The target is a YlxR domain-containing protein from Campylobacterota, or possibly one domain of it: MAKIINKPTRMCVVCRERSNQLSLLRLQCREGVLESHCGVGRSFYLCFNCIEHKKTPGLLARQCKSNALEMLKNRLKEIVVNDG

The starting binder is an antibody Fv: VH: QVQLVQSGAEVKKPGASVKVSCKASGYTSDSYAISWVRQAPGQGIEWMGWIIPKFRMINYAQKVQGRVTMTTDRSTSTAYMDLRSLRSDDTAVYYCARRNLLSSSSSGGDKNKIVWGQGTTVTVSS VL: DVVMTQSPLSLPVTLGQPASISCRSSQSLLLLEDDTYLNWFQQRPGQSPRRLIYKGSNRSSGVPDRFSGSGSGTDFTLKISRVEAEDVGFYYCMQDLKVEYTFGGGTKVEIK

Here is the predicted structure of the unmutated complex.
């Protein structure tokens, strides 16, 4: 029997809107590099709308302590499109 | 070039469940969102939820929260919407819709294109 | 929930003439003071919905340029510069900014 798993409410790091954790993309930064969360370390969340928003790379730069905006944009795209 | 084919019409009694299928053909990416909407006779469109299977991301409309489960079967490229404890006001045409996430393929060409199923009529009558 | 209010509910039009449909949201649809999360859908008689406009003013692939979206904040307009017979049907605005997506009540476009 599959139980409905209630996840806590989390905030999108970009737009600061709150929603159920299941509706958010869970990410991390490791040494300035954006990654999917691997279960260890501090995570942050990104809502579906902010994934493609043009201001998102700049806001992620703060989160990842990185100035490489084009790299962060490309890494996010890879995580969403190609991460497997 | 992606096509969505939904299961056939259903007639149900109040209290029953219905499971509508939505099969995709002509597709190669697993980075997509499936949305479900419904349209009661003579009424507008009501959003029911979306699912992003690759990341196990789910968002259900509050009106149907607790009664709906949206799933996928990757091996058959089929999405499902299971609605339980049916009431007469669940009578509607149910549509699935599919959209690629962050399209990078220019051959897909349709970065924000939504592909729709043909609809499934569900009638709930006592 | 964000309430989406369309007007008119019924819009009789003359072939070759312009048509205009209004949509108002109960909250601003701006994200980060930039993108507007307002969509326009068309539903021809007996067919599934089709997205015409996304993010306020962007035409979806394959949508004729006689369709245009405009507006700001909470007030939005879909325009058809020259109505064709194939444009008959229902038109819906929809917001996808908030967690709970909501549609307008619809506008029926029909030829006089």
């Amino acid at each position: 029997m599959a139980k409905i798993i209630n996840k806590p409410t989390r905030m999108c790091v970009v737009c600061r809107e709150r929603s159920n954790q299941l509706s958010l993309l869970r990410l991390q930064c490791r040494e300035g590099v954006l990654e999917s969360h691997c279960g260890v370390g501090r995570s942050f969340y990104l809502c579906f709308n902010c994934i493609e928003h043009k201001k998102t790379p700049g806001l992620l730069a703060r989160q990842c302590k990185s100035n490489a905006l084009e790299m962060l944009k490309n890494r996010l795209k890879e995580i969403v499109v190609n991460d497997g | 070039q992606v096509q969505l084919v939904q299961s056939g019409a259903e007639v149900k009694k109040p209290g029953a469940s219905v499971k509508v299928s939505c099969k995709a053909s002509g597709y190669t990416s697993d980075s997509y969102a499936i949305s479900w909407v419904r349209q009661a006779p003579g009424q507008g469109i009501e959003w029911m939820g979306w699912i992003i299977p690759k990341f196990r991301m789910i968002n259900y409309a509050q009106k149907v929260q607790g009664r709906v489960t949206m799933t996928t079967d990757r091996s058959t490229s089929t999405a499902y919407m299971d609605l339980r404890s049916l009431r007469s006001d669940d009578t509607a045409v149910y549509y699935c819709a599919r959209r690629n996430l962050l399209s990078s393929s220019s051959s897909g060409g349709d970065k924000n294109k939504i592909v729709w199923g043909q609809g499934t009529t569900v009638t709930v009558s006592s | 929930d964000v309430v989406m209010t369309q007007s008119p509910l019924s819009l009789p039009v003359t072939l070759g003439q312009p048509a205009s449909i209004s949509c108002r949201s109960s909250q601003s649809l701006l994200l980060l003071e930039d993108d507007t999360y307002l969509n326009w859908f068309q539903q021809r008689p007996g067919q599934s919905p089709r997205r015409l406009i996304y993010k306020g003013s962007n035409r979806s692939s394959g949508v004729p340029d006689r369709f245009s979206g405009s507006g700001s904040g909470t007030d939005f307009t879909l325009k058809i510069s020259r109505v064709e017979a194939e444009d008959v049907g229902f038109y819906y605005c929809m917001q996808d900014l908030k967690v709970e997506y909501t549609f307008g009540g619809g506008t029926k476009v029909e030829i006089k």

Heavy and light chain residues carry the prefixes H: and L: and are numbered sequentially along each chain, while target residues have no prefix. The heavy chain meets a largely hydrophobic patch around L25, F48 and V80, and the light chain lies against C15, E17, N49 and the H53 to K55 stretch. Every structure here is modelled, and every outcome is a prediction drawn from the modelled interface, not a measurement. Each mutant is compared with the baseline, the best design so far.

## Methionine at H:101

In CDR-H3, H:L101 rests against F48 and V80. What does L to M at position H:101 do? It is predicted to be neutral, so the baseline stays. Methionine keeps both partners, apparently as a comparable hydrophobic filler.

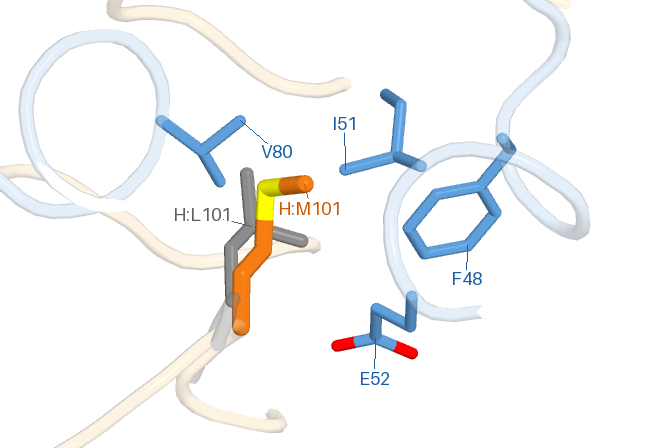
L to M at H:101 near F48 and V80, with the old side chain gray, the new one orange and target residues blue. In every panel, a dashed line is a polar contact in that particular model; the text counts only contacts that most of the models share.

## Isoleucine at L:31

In CDR-L1, L:L31 touches C15, N49, C50 and H53, and its backbone hydrogen-bonds to H53. How does L to I at position L:31 fare? It ranks far worse. Only the C15 contact survives, probably because isoleucine branches closer to the backbone and cannot fill the same space.

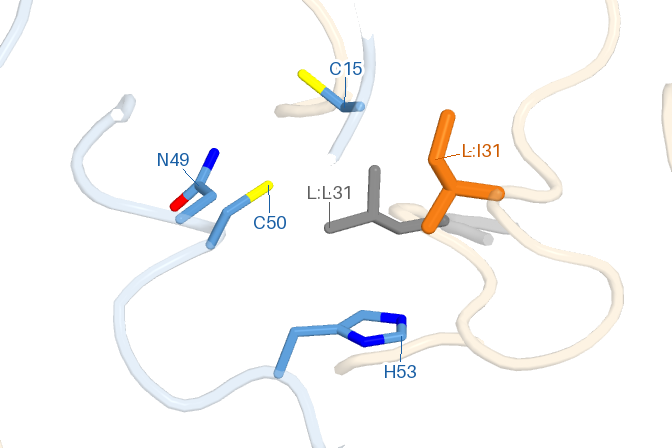
L to I at L:31, with C15, N49, C50 and H53.

## H:103 and L:34

L:D34 forms a salt bridge with K54, while H:S103 has no lasting partner. What follows from D to E at position L:34 with S to T at position H:103? The pair is predicted to impair binding. Glutamate bridges to both K54 and K55, but L:L31 loses N49 and C50. The longer acid may disturb its loop, though threonine could also contribute.

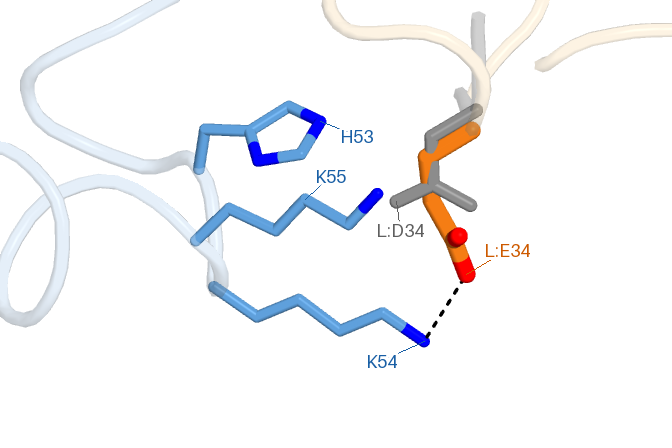
D to E at L:34, with H53, K54 and K55.

## Serine at H:59

H:N59 in CDR-H2 leans on S23. Does N to S at position H:59 matter? The mutant ranks about the same and is set aside. Serine only grazes S23, suggesting that this contact contributes little.

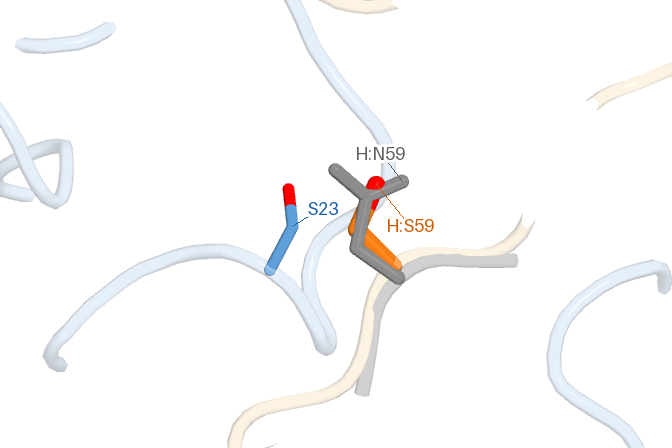
N to S at H:59, beside S23.

## H:101 and L:35

H:L101 sits on F48 and V80, and L:D35 just brushes H53. What about L to F at position H:101 with D to H at position L:35? By the model, this mutant is far less likely to bind. Phenylalanine keeps the same partners, and histidine finds no stable one. A bulky ring or the lost negative charge could be responsible.

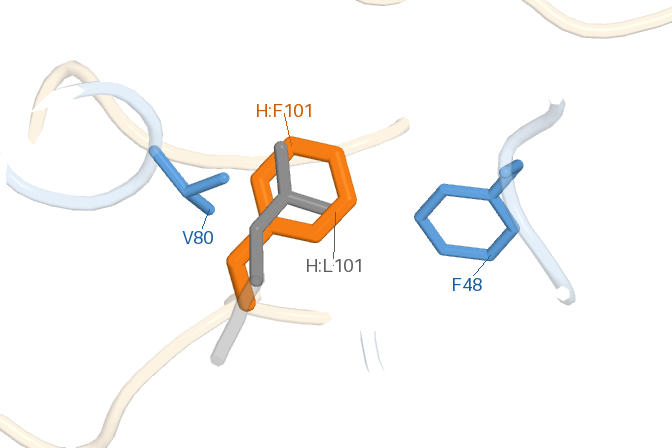
L to F at H:101, with F48 and V80.

## H:56 and L:96

H:R56 skims L22, and the backbone of L:D96 in CDR-L3 hydrogen-bonds to N49. How do R to K at position H:56 and D to G at position L:96 fare together? They are predicted to be deleterious. Both contacts persist, but L:L31 and L:Y37 lose interactions with N49. Glycine may loosen the loops there, although its effect is not isolated.

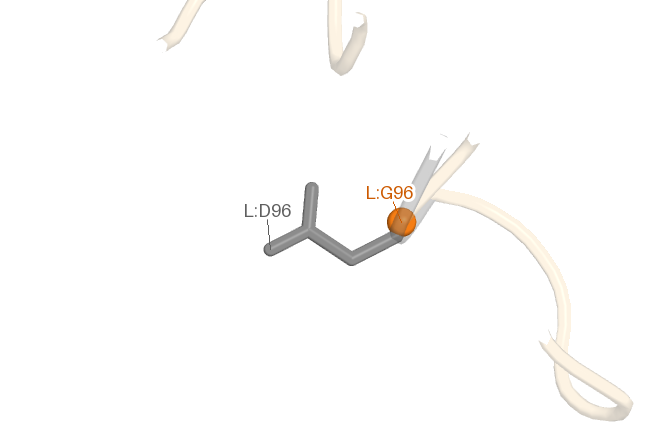
D to G at L:96, with no target residue near enough to draw.

## L:31 and L:101

L:L31 spans C15, N49, C50 and H53, whereas L:Y101 has no regular target contact. What happens when L to I at position L:31 comes with Y to F at position L:101? The mutant ranks worse. Isoleucine again holds only C15 and, given its result alone, is the likely cause.

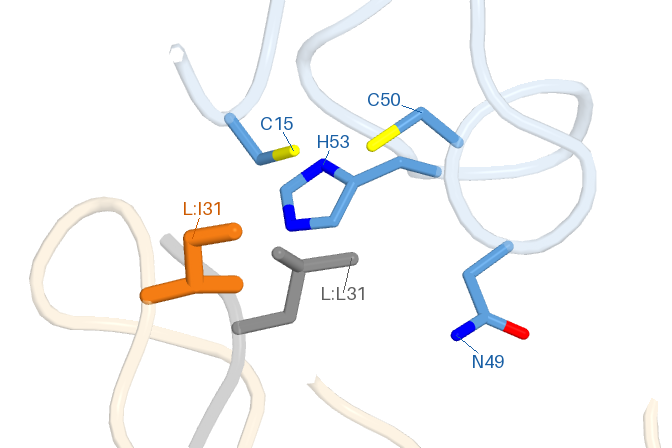
L to I at L:31, shown with C15, N49, C50 and H53.

## H:58 and L:35

H:I58 makes a backbone-to-backbone hydrogen bond with L22, and L:D35 lies at the edge of H53. What comes of I to V at position H:58 with D to S at position L:35? A much weaker binder is expected. The contacts are unchanged and offer no explanation. Both mutants lacking L:D35 rank far worse, hinting that its charge suits the nearby K54 and K55, but each carries another mutation.

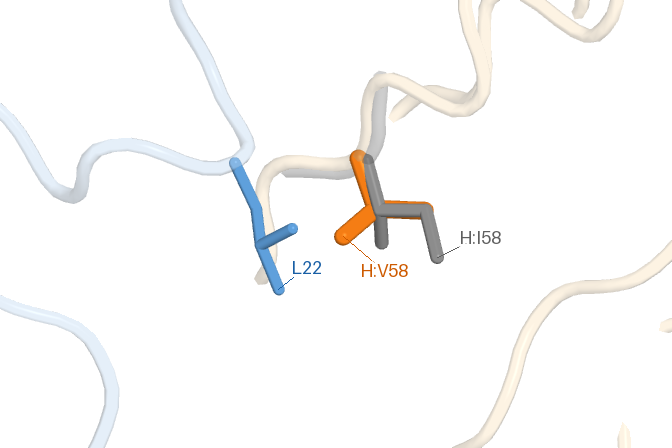
I to V at H:58, beside L22.

## Tryptophan at H:55

H:F55 in CDR-H2 nestles against L25, I79 and V80. How does F to W at position H:55 perform? It ranks worse. Tryptophan also reaches D83 and G84 and hydrogen-bonds to the V80 backbone, but H:S31 loses its bond to V81. The larger ring may crowd this end of the target.

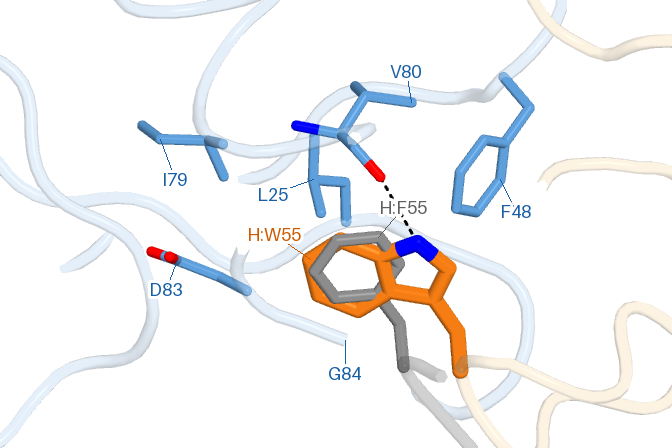
F to W at H:55, with L25, I79, V80, D83 and G84.

## Serine at H:33

H:A33 in CDR-H1 has no consistent target contact. What is the effect of A to S at position H:33? It is predicted to improve binding and becomes the baseline. Serine has no firm partner either, so direct contacts do not explain the gain.

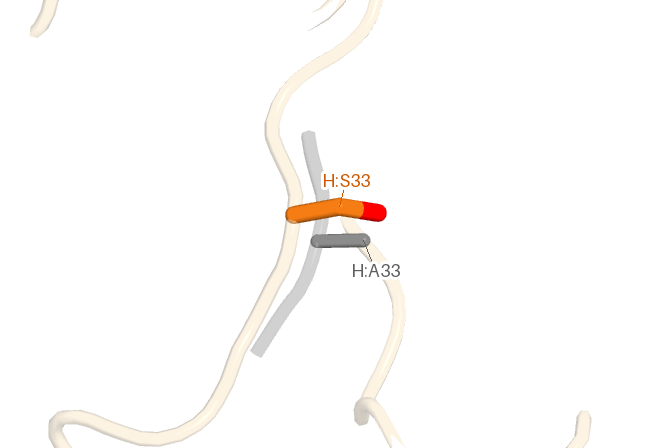
A to S at H:33, with no target residue close enough to show.

## Leucine at H:55

H:F55 still touches L25, I79 and V80. What does F to L at position H:55 bring? The mutant ranks better and is carried forward. Leucine keeps L25 and V80 but lets go of I79, while H:W50 gains F48 and H:M57 gains I51. Taken with tryptophan's result, this suggests that a smaller side chain lets the loop settle onto the patch.

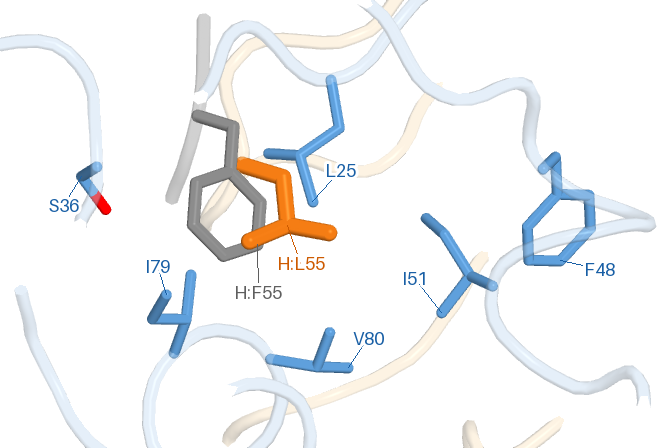
F to L at H:55, with L25, F48, I51, I79 and V80.

## H:99 and H:111

In this baseline, H:R99 forms a salt bridge with E52, and H:K111 makes no sustained contact. What results from R to Q at position H:99 with K to P at position H:111? The pair is predicted to be neutral and is not kept. Neither new residue engages the target, but H:S103 gains a hydrogen bond to E52, perhaps offsetting the lost bridge.

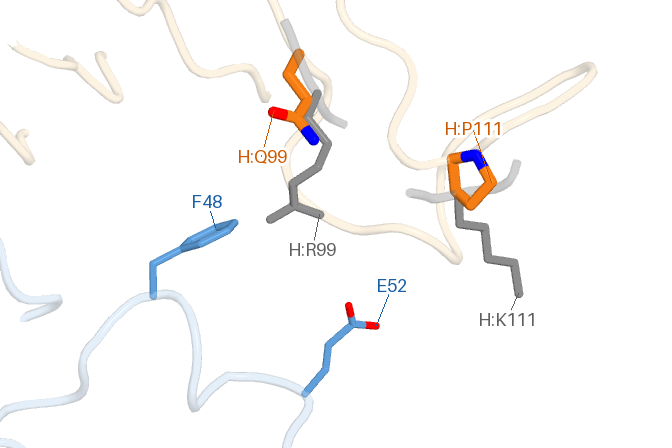
R to Q at H:99 and K to P at H:111, with F48 and E52.

## H:50 and H:102

H:W50 covers S23 and F48, while H:L102 touches E52, K77, V80 and V81 and bonds to E52 through its backbone. How do W to M at position H:50 and L to I at position H:102 fare? They are predicted to be strongly deleterious. Methionine loses both partners, and isoleucine keeps only its packing against E52 and V80. Either loss could account for the drop.

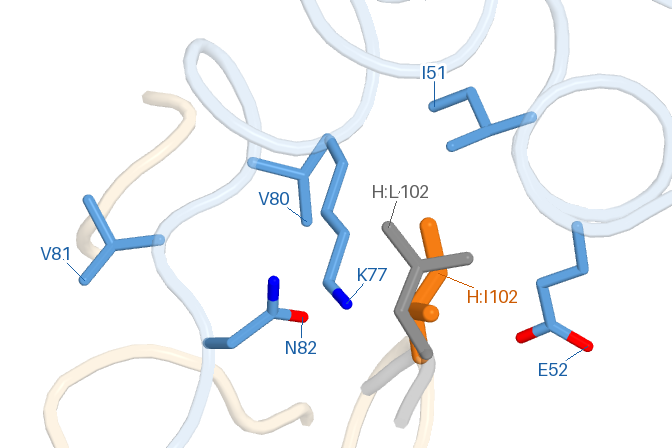
L to I at H:102, with E52, K77, V80 and V81.

## H:30 and H:101

H:D30 has no settled partner, and H:L101 lies on F48 and V80. What about D to R at position H:30 with L to M at position H:101? This is expected to be a stronger binder, and both mutations join the baseline. Methionine keeps the same partners, and arginine lies against D83, plausibly suiting that acid better than aspartate does. Methionine's earlier neutrality points toward arginine, though that comparison uses a different baseline.

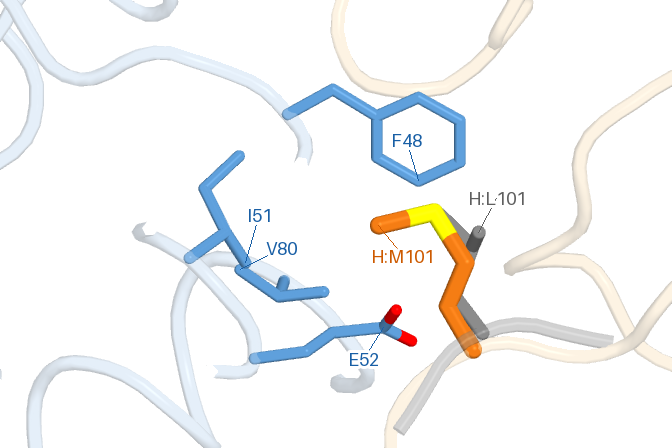
L to M at H:101, with F48, I51, E52 and V80.

## H:104 and L:98

L:K98 forms a salt bridge with E17, while H:S104 has no persistent contact. What follows from K to A at position L:98 with S to N at position H:104? The mutant ranks about level, leaving the baseline in place. Neither new residue holds the target, so the bridge appears dispensable.

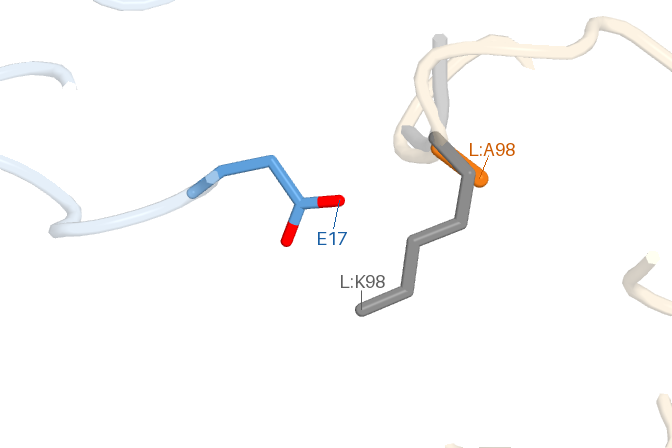
K to A at L:98, beside E17.

## What the target asks for

The best design carries H:R30, H:S33, H:L55 and H:M101. It ranks far better than the start, with a confidently predicted interface: VH: QVQLVQSGAEVKKPGASVKVSCKASGYTSRSYSISWVRQAPGQGIEWMGWIIPKLRMINYAQKVQGRVTMTTDRSTSTAYMDLRSLRSDDTAVYYCARRNMLSSSSSGGDKNKIVWGQGTTVTVSS VL: DVVMTQSPLSLPVTLGQPASISCRSSQSLLLLEDDTYLNWFQQRPGQSPRRLIYKGSNRSSGVPDRFSGSGSGTDFTLKISRVEAEDVGFYYCMQDLKVEYTFGGGTKVEIK

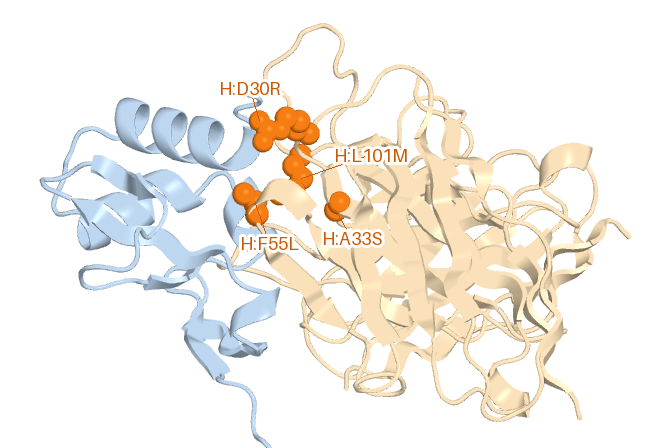
The final complex, with the target pale blue, the binder pale orange and side chains that differ from the start as orange spheres.

The predictions favor moderately sized hydrophobic side chains on the L25, F48 and V80 patch: leucine at H:55, and leucine or methionine at H:101. They also support keeping H:W50 and H:L102, although these are only changed together. On the light chain, leucine at L:31 against C15 and H53 is the clearest preference.

More tentatively, they favor serine at H:33, arginine at H:30 near D83, and aspartates at L:34 and L:35 near H53 to K55. The salt bridges to E17 and E52 seem negotiable, as does H:N59.

The mutations to avoid are isoleucine at L:31 and tryptophan at H:55, with phenylalanine at H:101 and glycine at L:96 also suspect. Across these models, a good fit appears to matter more than added contacts.